# Substitutions in a nanobody directed at an Arm DNA-binding domain

A leucine lies exposed on one helix of the target, surrounded by acidic and basic side chains. The target is an Arm DNA-binding domain-containing protein from Acinetobacter, possibly a single domain of it, and the binder is a 113-residue nanobody. All structures and effects on binding described here are computed, not measured, and may be mistaken.

Target sequence: MSRAINRLTALKVKNLKFDESTSNKYTDGDGLYLQINKNGSKYWRMDYTNPITKKRNTLALGVYPTIALEQARKRRDEVKLQLAEGKDPASERDSKREQAKLVVYQKVC

Starting nanobody: DVQLQASGGGSVQAGGSLRLSCVASQNVFSTMVSGWYRQVPGSQRERVALIHHDTTTYAGSVEGRFTISRDNAKNSIYLQMNNLKPEDSAVYYCRAQDSNDYWGQGTQVTVSS

In silico complex, binder last:
Amino acid sequence: MSRAINRLTALKVKNLKFDESTSNKYTDGDGLYLQINKNGSKYWRMDYTNPITKKRNTLALGVYPTIALEQARKRRDEVKLQLAEGKDPASERDSKREQAKLVVYQKVC
Amino acid sequence: DVQLQASGGGSVQAGGSLRLSCVASQNVFSTMVSGWYRQVPGSQRERVALIHHDTTTYAGSVEGRFTISRDNAKNSIYLQMNNLKPEDSAVYYCRAQDSNDYWGQGTQVTVSS
């Protein structure tokens, strides 16, 4: 194991609180992190490079605890596969309005 | 420097099966998005199957017939191809990618009707 990935634990995610003195961003690896809002809500985001424009972007992957850590990791890996195909996950989400939940894959393998 | 070697191609009648293998010179398949692409002359290379960790995706035309797998101990990925059709005939390439991009040299699959 040569990279720091899967850094979070389910217990840590459950217990983390908003802290005015920090960024409130807690990384798991491969661009996935937990973001904590001032109101205490927790949601999953993923930083990535757009494979077409080469610009950095951020994708919303769901809200904790509806989306648990293992599910967020599955979504991250699915996004990594889209990126490997040269697709921008944000553009794919925007263009599929009738299935409006691009970050919620219809069939999570 | 990472080298990928694909093998297992050949000729088979429609309805048959083949299993492709791709061996890497280093342990790359455990950390990199990996998979199989195919190309017929005159067309661009198309994705057949990808794997990253425990997540897989398939081209719609092969879903249910092809299965990608990985064996980290052997530095290998595989493509089990069942119920082969003439339109599956192509050169199949394995790939591993992150910030680097590694391709195998390809293995020919020919499916006769």

Residues are numbered sequentially along each chain, not by an antibody scheme. The leucine is target L81, and its helix also presents K74, R76, D77, E78, K80, A84 and E85, with I5, D30 and K87 on nearby loops. At the start, the nanobody meets this surface through V33 in CDR1, framework R47, CDR2 residues L50, H52, H53, T55 and T57, and CDR3 residues Q97 and D98. Each trial modifies the working design, the best sequence found up to that point, and is compared with it.

## 1. H52L

With H52L in CDR2, predicted affinity rises. The histidine packs against target D77, K80 and L81, and the leucine keeps the same neighbors. The gain therefore probably comes from a better fit: a flexible aliphatic side chain can settle against L81 and the hydrocarbon stem of K80 without burying polar ring atoms. H52L enters the working design.

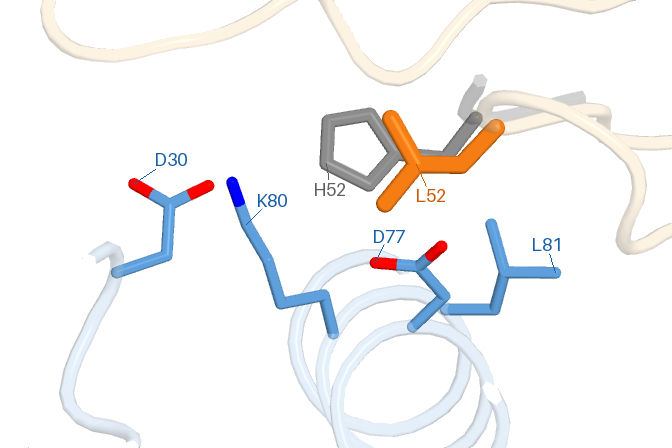
H52L beside target D30, D77, K80 and L81, with the old side chain in gray, the new one in orange and target residues in blue. Only one of the repeated predictions is pictured each time, with dashes for its possible hydrogen bonds; the text goes by what most predictions agree on, which may be fewer bonds.

## 2. L52I

L52I leaves the ranking about where it was. Isoleucine touches target D77, K80 and L81, as leucine does. Elsewhere, binder V33 gains contact with K80, T55 loses contact with E78, and R47 moves away from the like charge of K87. The site appears to accept either isomer, and L52 stays.

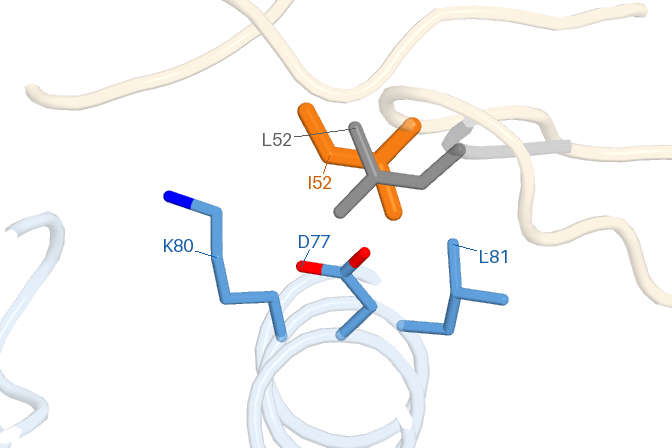
L52I with target D77, K80 and L81.

## 3. T55V

The calculation favors T55V, also in CDR2. Threonine rests on target E78 and L81, while valine keeps these contacts and adds K74 and D77. The two side chains are nearly the same shape, but valine has a methyl group in place of the hydroxyl. That likely suits a surface formed by L81 and the carbon portions of its charged neighbors. V55 is carried forward.

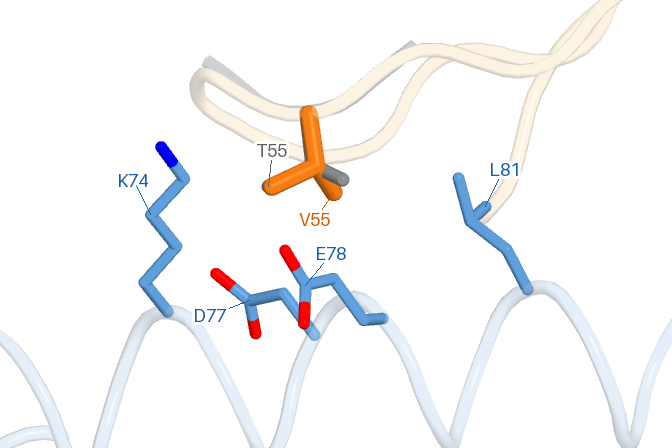
T55V with target K74, D77, E78 and L81.

## 4. H53R + T57K

The CDR2 pair H53R + T57K ranks higher than the working design. H53 packs on target D77 and hydrogen-bonds to it, whereas the longer arginine forms salt bridges with D30 and D77 and packs on I5. T57 lies against L81, whereas the lysine packs on E85 and pairs with its charge. Binder L52 loses its contact with L81.

Each new cation also approaches a positive target residue, R53 near R76 and K57 near K87. Pairing with the acids plausibly outweighs this repulsion, although the trial cannot divide the credit between the substitutions. Both are retained.

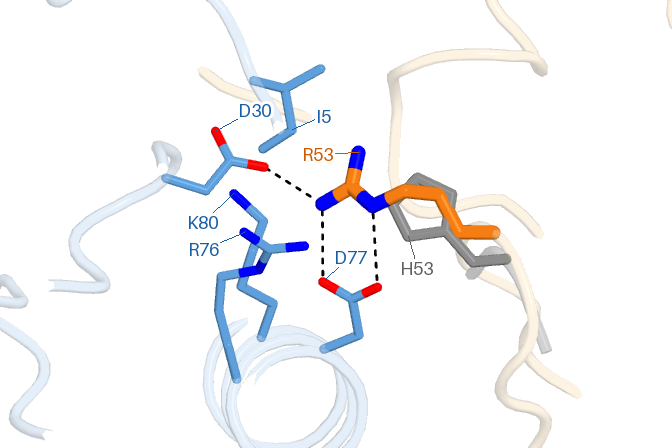
H53R with target I5, D30, R76, D77 and K80.

## 5. L52F + Q97L

Predicted affinity falls sharply with L52F + Q97L. Phenylalanine keeps the leucine's contacts with target D77 and K80 and also reaches L81. In CDR3, leucine at position 97 packs on A84, as glutamine does. These contacts do not explain the drop, and this trial alone cannot assign it to either substitution. Neither is kept.

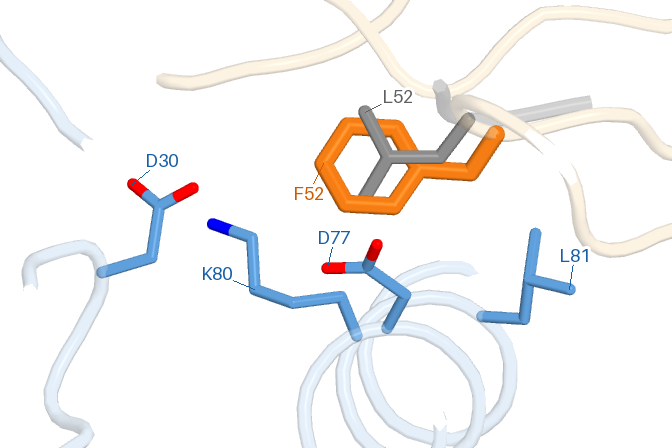
L52F with target D30, D77, K80 and L81.

## 6. Q97M + S99K

The design with Q97M + S99K, both in CDR3, ranks about level with the working design. Methionine takes over the glutamine's packing on target A84. Position 99 has no stable contact with the target as either serine or lysine, so the added charge finds no partner. Q97 and S99 remain.

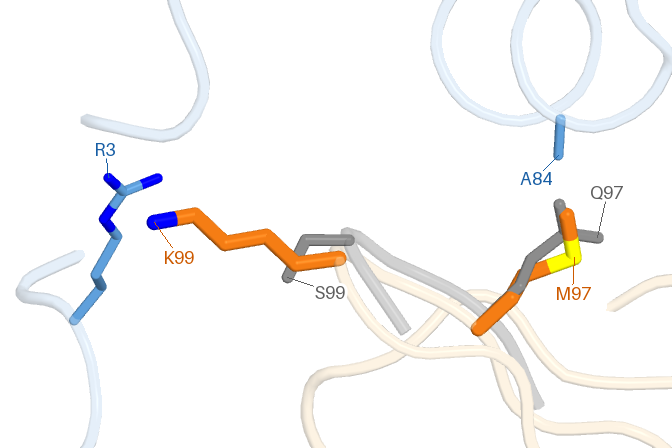
Q97M + S99K with target R3 and A84.

## 7. Q97I

Q97I makes no appreciable difference to predicted affinity. Isoleucine, like glutamine, packs on target A84. An alanine offers little surface to cover, which may be why a more hydrophobic partner gains nothing. The working design keeps Q97.

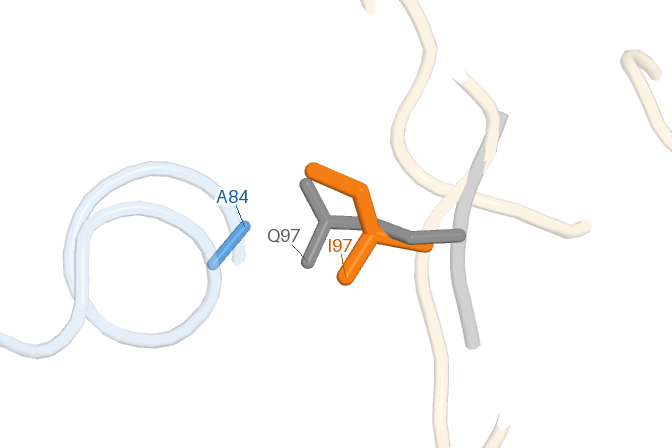
Q97I with target A84.

## 8. I51V

The calculation is essentially indifferent to I51V in CDR2. Both side chains only graze target L81. Position 51 seems peripheral to the interface even though it lies between contact residues, so removing a methyl group has little to disturb. I51 is left in place.

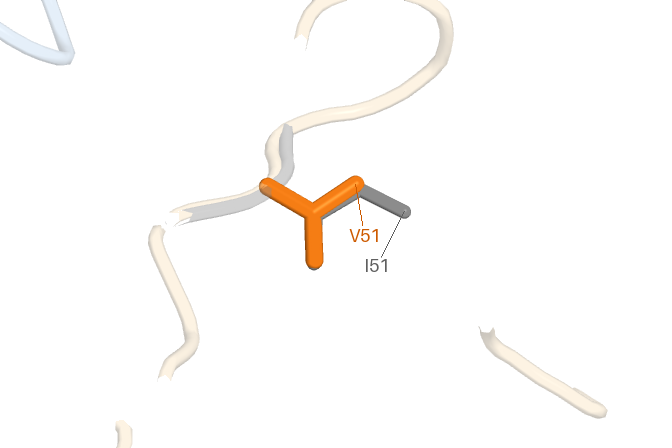
I51V, with no target residue close enough to be drawn.

## 9. L52I

L52I, now in a design containing R53, V55 and K57, again ranks about the same. Leucine here contacts target D77 and K80. Isoleucine adds L81, and binder R53 gains packing on D77. The extra contacts bring no clear advantage, which supports the view that the isomers are interchangeable here. L52 is retained.

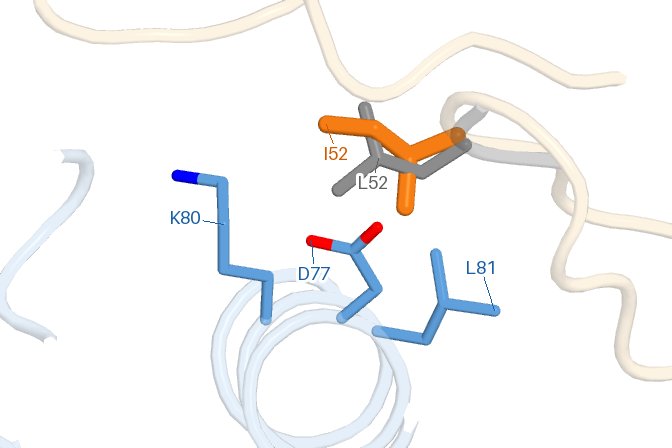
L52I with target D77, K80 and L81.

## 10. V33W

V33W in CDR1 is strongly disfavored by the calculation. Tryptophan packs on target L81 and A84, just as valine does. Around it, binder Q97 loses contact with A84, while R47 gains packing on E85 and L52 on L81. The large indole may crowd a space that valine already fills and displace CDR3, although the contacts do not establish this. The substitution is discarded.

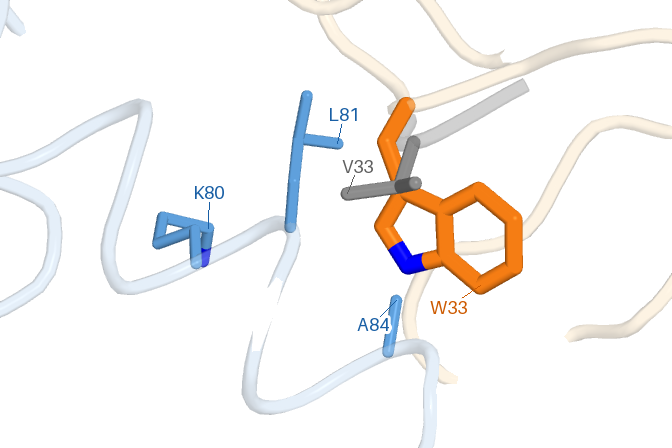
V33W with target K80, L81 and A84.

## 11. R53T

With R53T, the design ranks far lower. Threonine hydrogen-bonds to target D77 but gives up the arginine's salt bridges with D30 and D77 and its packing on I5. Farther along the helix, binder R47 trades its salt bridge with E85 for packing and a hydrogen bond to that residue's backbone. L50 loses contact with E85, and L52 regains L81.

Relief from the nearby charge of R76 does not compensate. This single substitution suggests that the reach and charge of R53 matter, and the arginine stays.

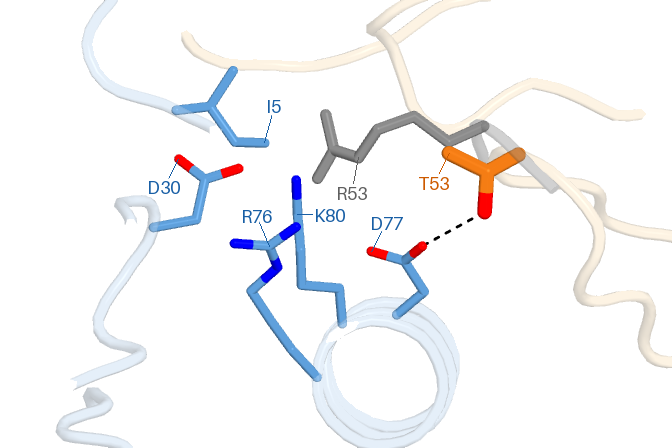
R53T with target I5, D30, R76, D77 and K80.

## 12. V33A + L50Y

V33A + L50Y brings a large fall in predicted affinity. In the working design, V33 covers target L81 and A84, and L50 in CDR2 covers L81 and E85. The variant cannot be placed reliably on the target, so its contacts are unknown. Shrinking one side chain while enlarging the other may spoil the fit around L81, but either substitution could be responsible. Both are dropped.

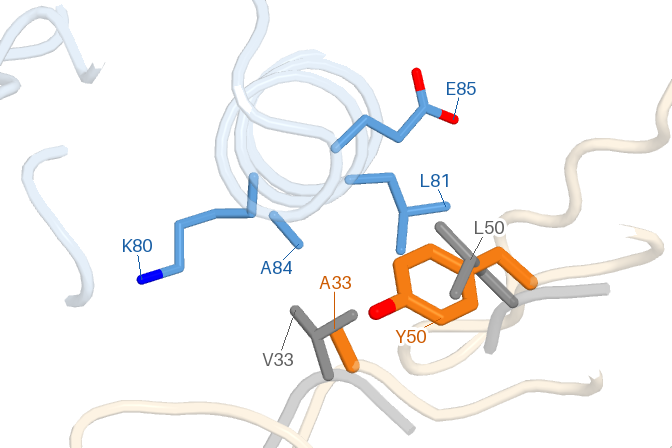
V33A + L50Y with target K80, L81, A84 and E85.

## 13. L52F

On its own, L52F ranks lower. Phenylalanine again adds target L81 to the leucine's contacts with D77 and K80, so more contact need not mean a better fit. A rigid, flat ring probably sits less well here than an aliphatic chain, consistent with the earlier result for histidine. The decline is smaller than in trial 5, which hints that Q97L adds a cost in that pairing. L52 remains.

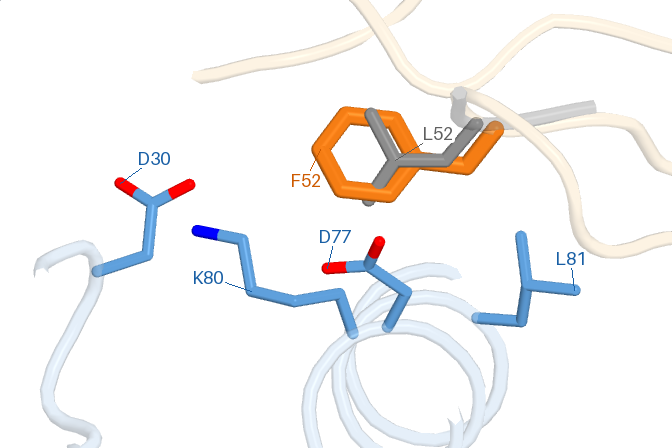
L52F with target D30, D77, K80 and L81.

## 14. L52Y + R53N

The calculation disfavors L52Y + R53N. Tyrosine keeps the leucine's contacts with target D77 and K80, adds L81 and hydrogen-bonds to D30. Asparagine packs on D77 and hydrogen-bonds to it, but the arginine's salt bridges and its contact with I5 are gone. Both acids thus still have partners, though neutral ones. Either the ring at 52 or the lost charge at 53 could account for the decline, and neither substitution is adopted.

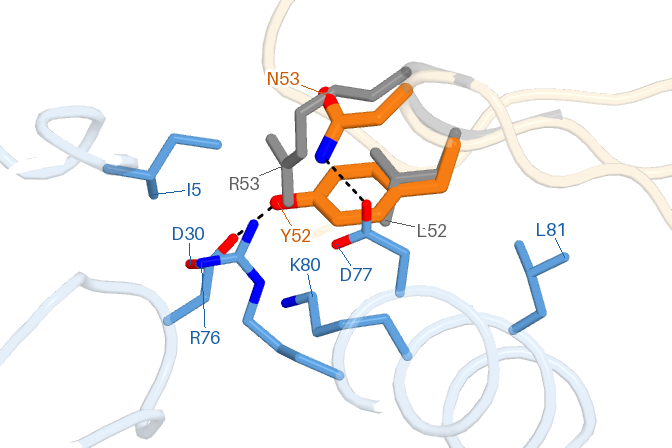
L52Y + R53N with target I5, D30, R76, D77, K80 and L81.

## 15. R53L

Predicted affinity falls steeply with R53L. Leucine makes only marginal contact with target D77 and cannot replace the arginine's salt bridges to D30 and D77. The nanobody also shifts on the target. Binder T31 now packs on I5 and hydrogen-bonds through its backbone to K80, while R47 loses its salt bridge with E85 and bonds to the backbone of A84. V33 and L50 both leave L81.

Together with R53T, this suggests that the arginine helps hold the whole interface in register. R53 is kept.

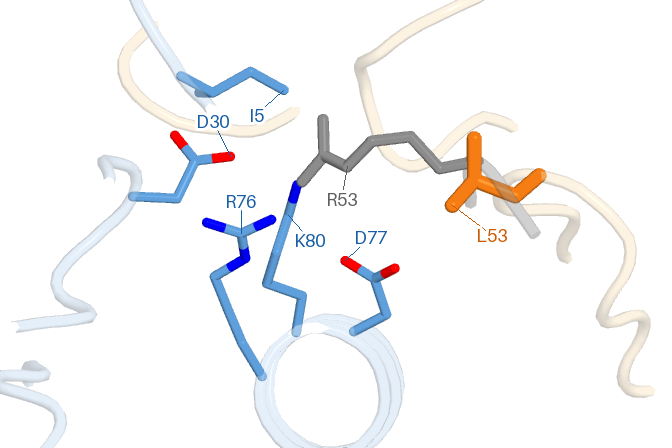
R53L with target I5, D30, R76, D77 and K80.

## 16. L52G + R95K

The combination L52G + R95K ranks much lower. Glycine removes the side chain that packs on target D77 and K80, while R95 in CDR3 only brushes A84 before its replacement. No dependable binding geometry emerges for the variant. A gap at position 52 or a looser CDR2 is a plausible cause, but an effect of R95K cannot be excluded. The working design is unchanged.

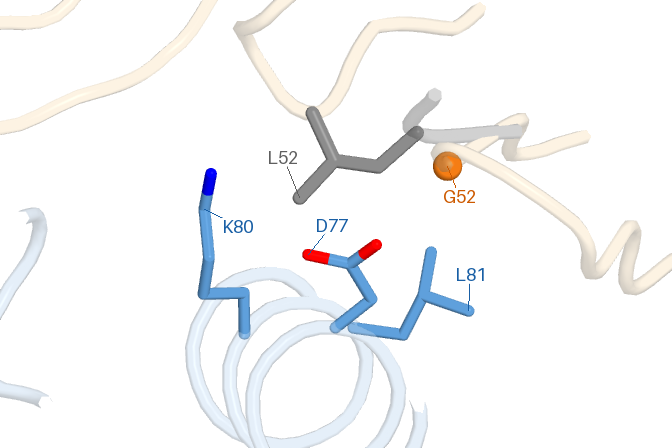
L52G with target D77, K80 and L81.

## The resulting design

The best design is the one reached in trial 4, carrying H52L + H53R + T55V + T57K, all in CDR2. It ranks far higher than the starting nanobody, and its interface is predicted with moderate confidence.

Final nanobody: DVQLQASGGGSVQAGGSLRLSCVASQNVFSTMVSGWYRQVPGSQRERVALILRDVTKYAGSVEGRFTISRDNAKNSIYLQMNNLKPEDSAVYYCRAQDSNDYWGQGTQVTVSS

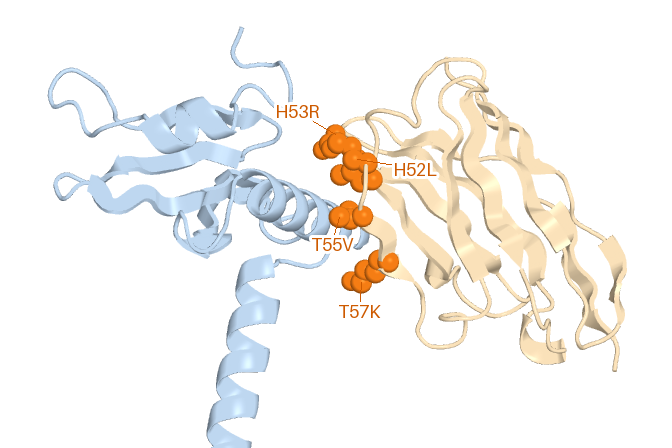
The final complex, with the target in pale blue, the binder in pale orange and the side chains that differ from the start as orange spheres.

## What the target favors

The predictions favor modest aliphatic side chains along the helix face around target L81. Binder V33 and L50 cover L81 and reach A84 and E85, respectively. Leucine or isoleucine suits position 52, against D77 and K80, and valine is preferred to threonine at 55, against K74, D77, E78 and L81.

Long, positively charged side chains are favored at the acidic edges of this patch. The clearest case is binder R53, which bridges target D30 and D77 and packs on I5. R47 and K57 pair with E85 at the other end, though neither is tested in isolation. The substitutions tried at 51 and 99, and isoleucine or methionine at 97, offer no predicted gain.

The calculation argues against rings at 52, tryptophan at 33 and shorter, uncharged residues at 53. It also disfavors V33A + L50Y and L52G + R95K, as pairs. Overall, it favors a close aliphatic fit on the helix, flanked by salt bridges, over added bulk.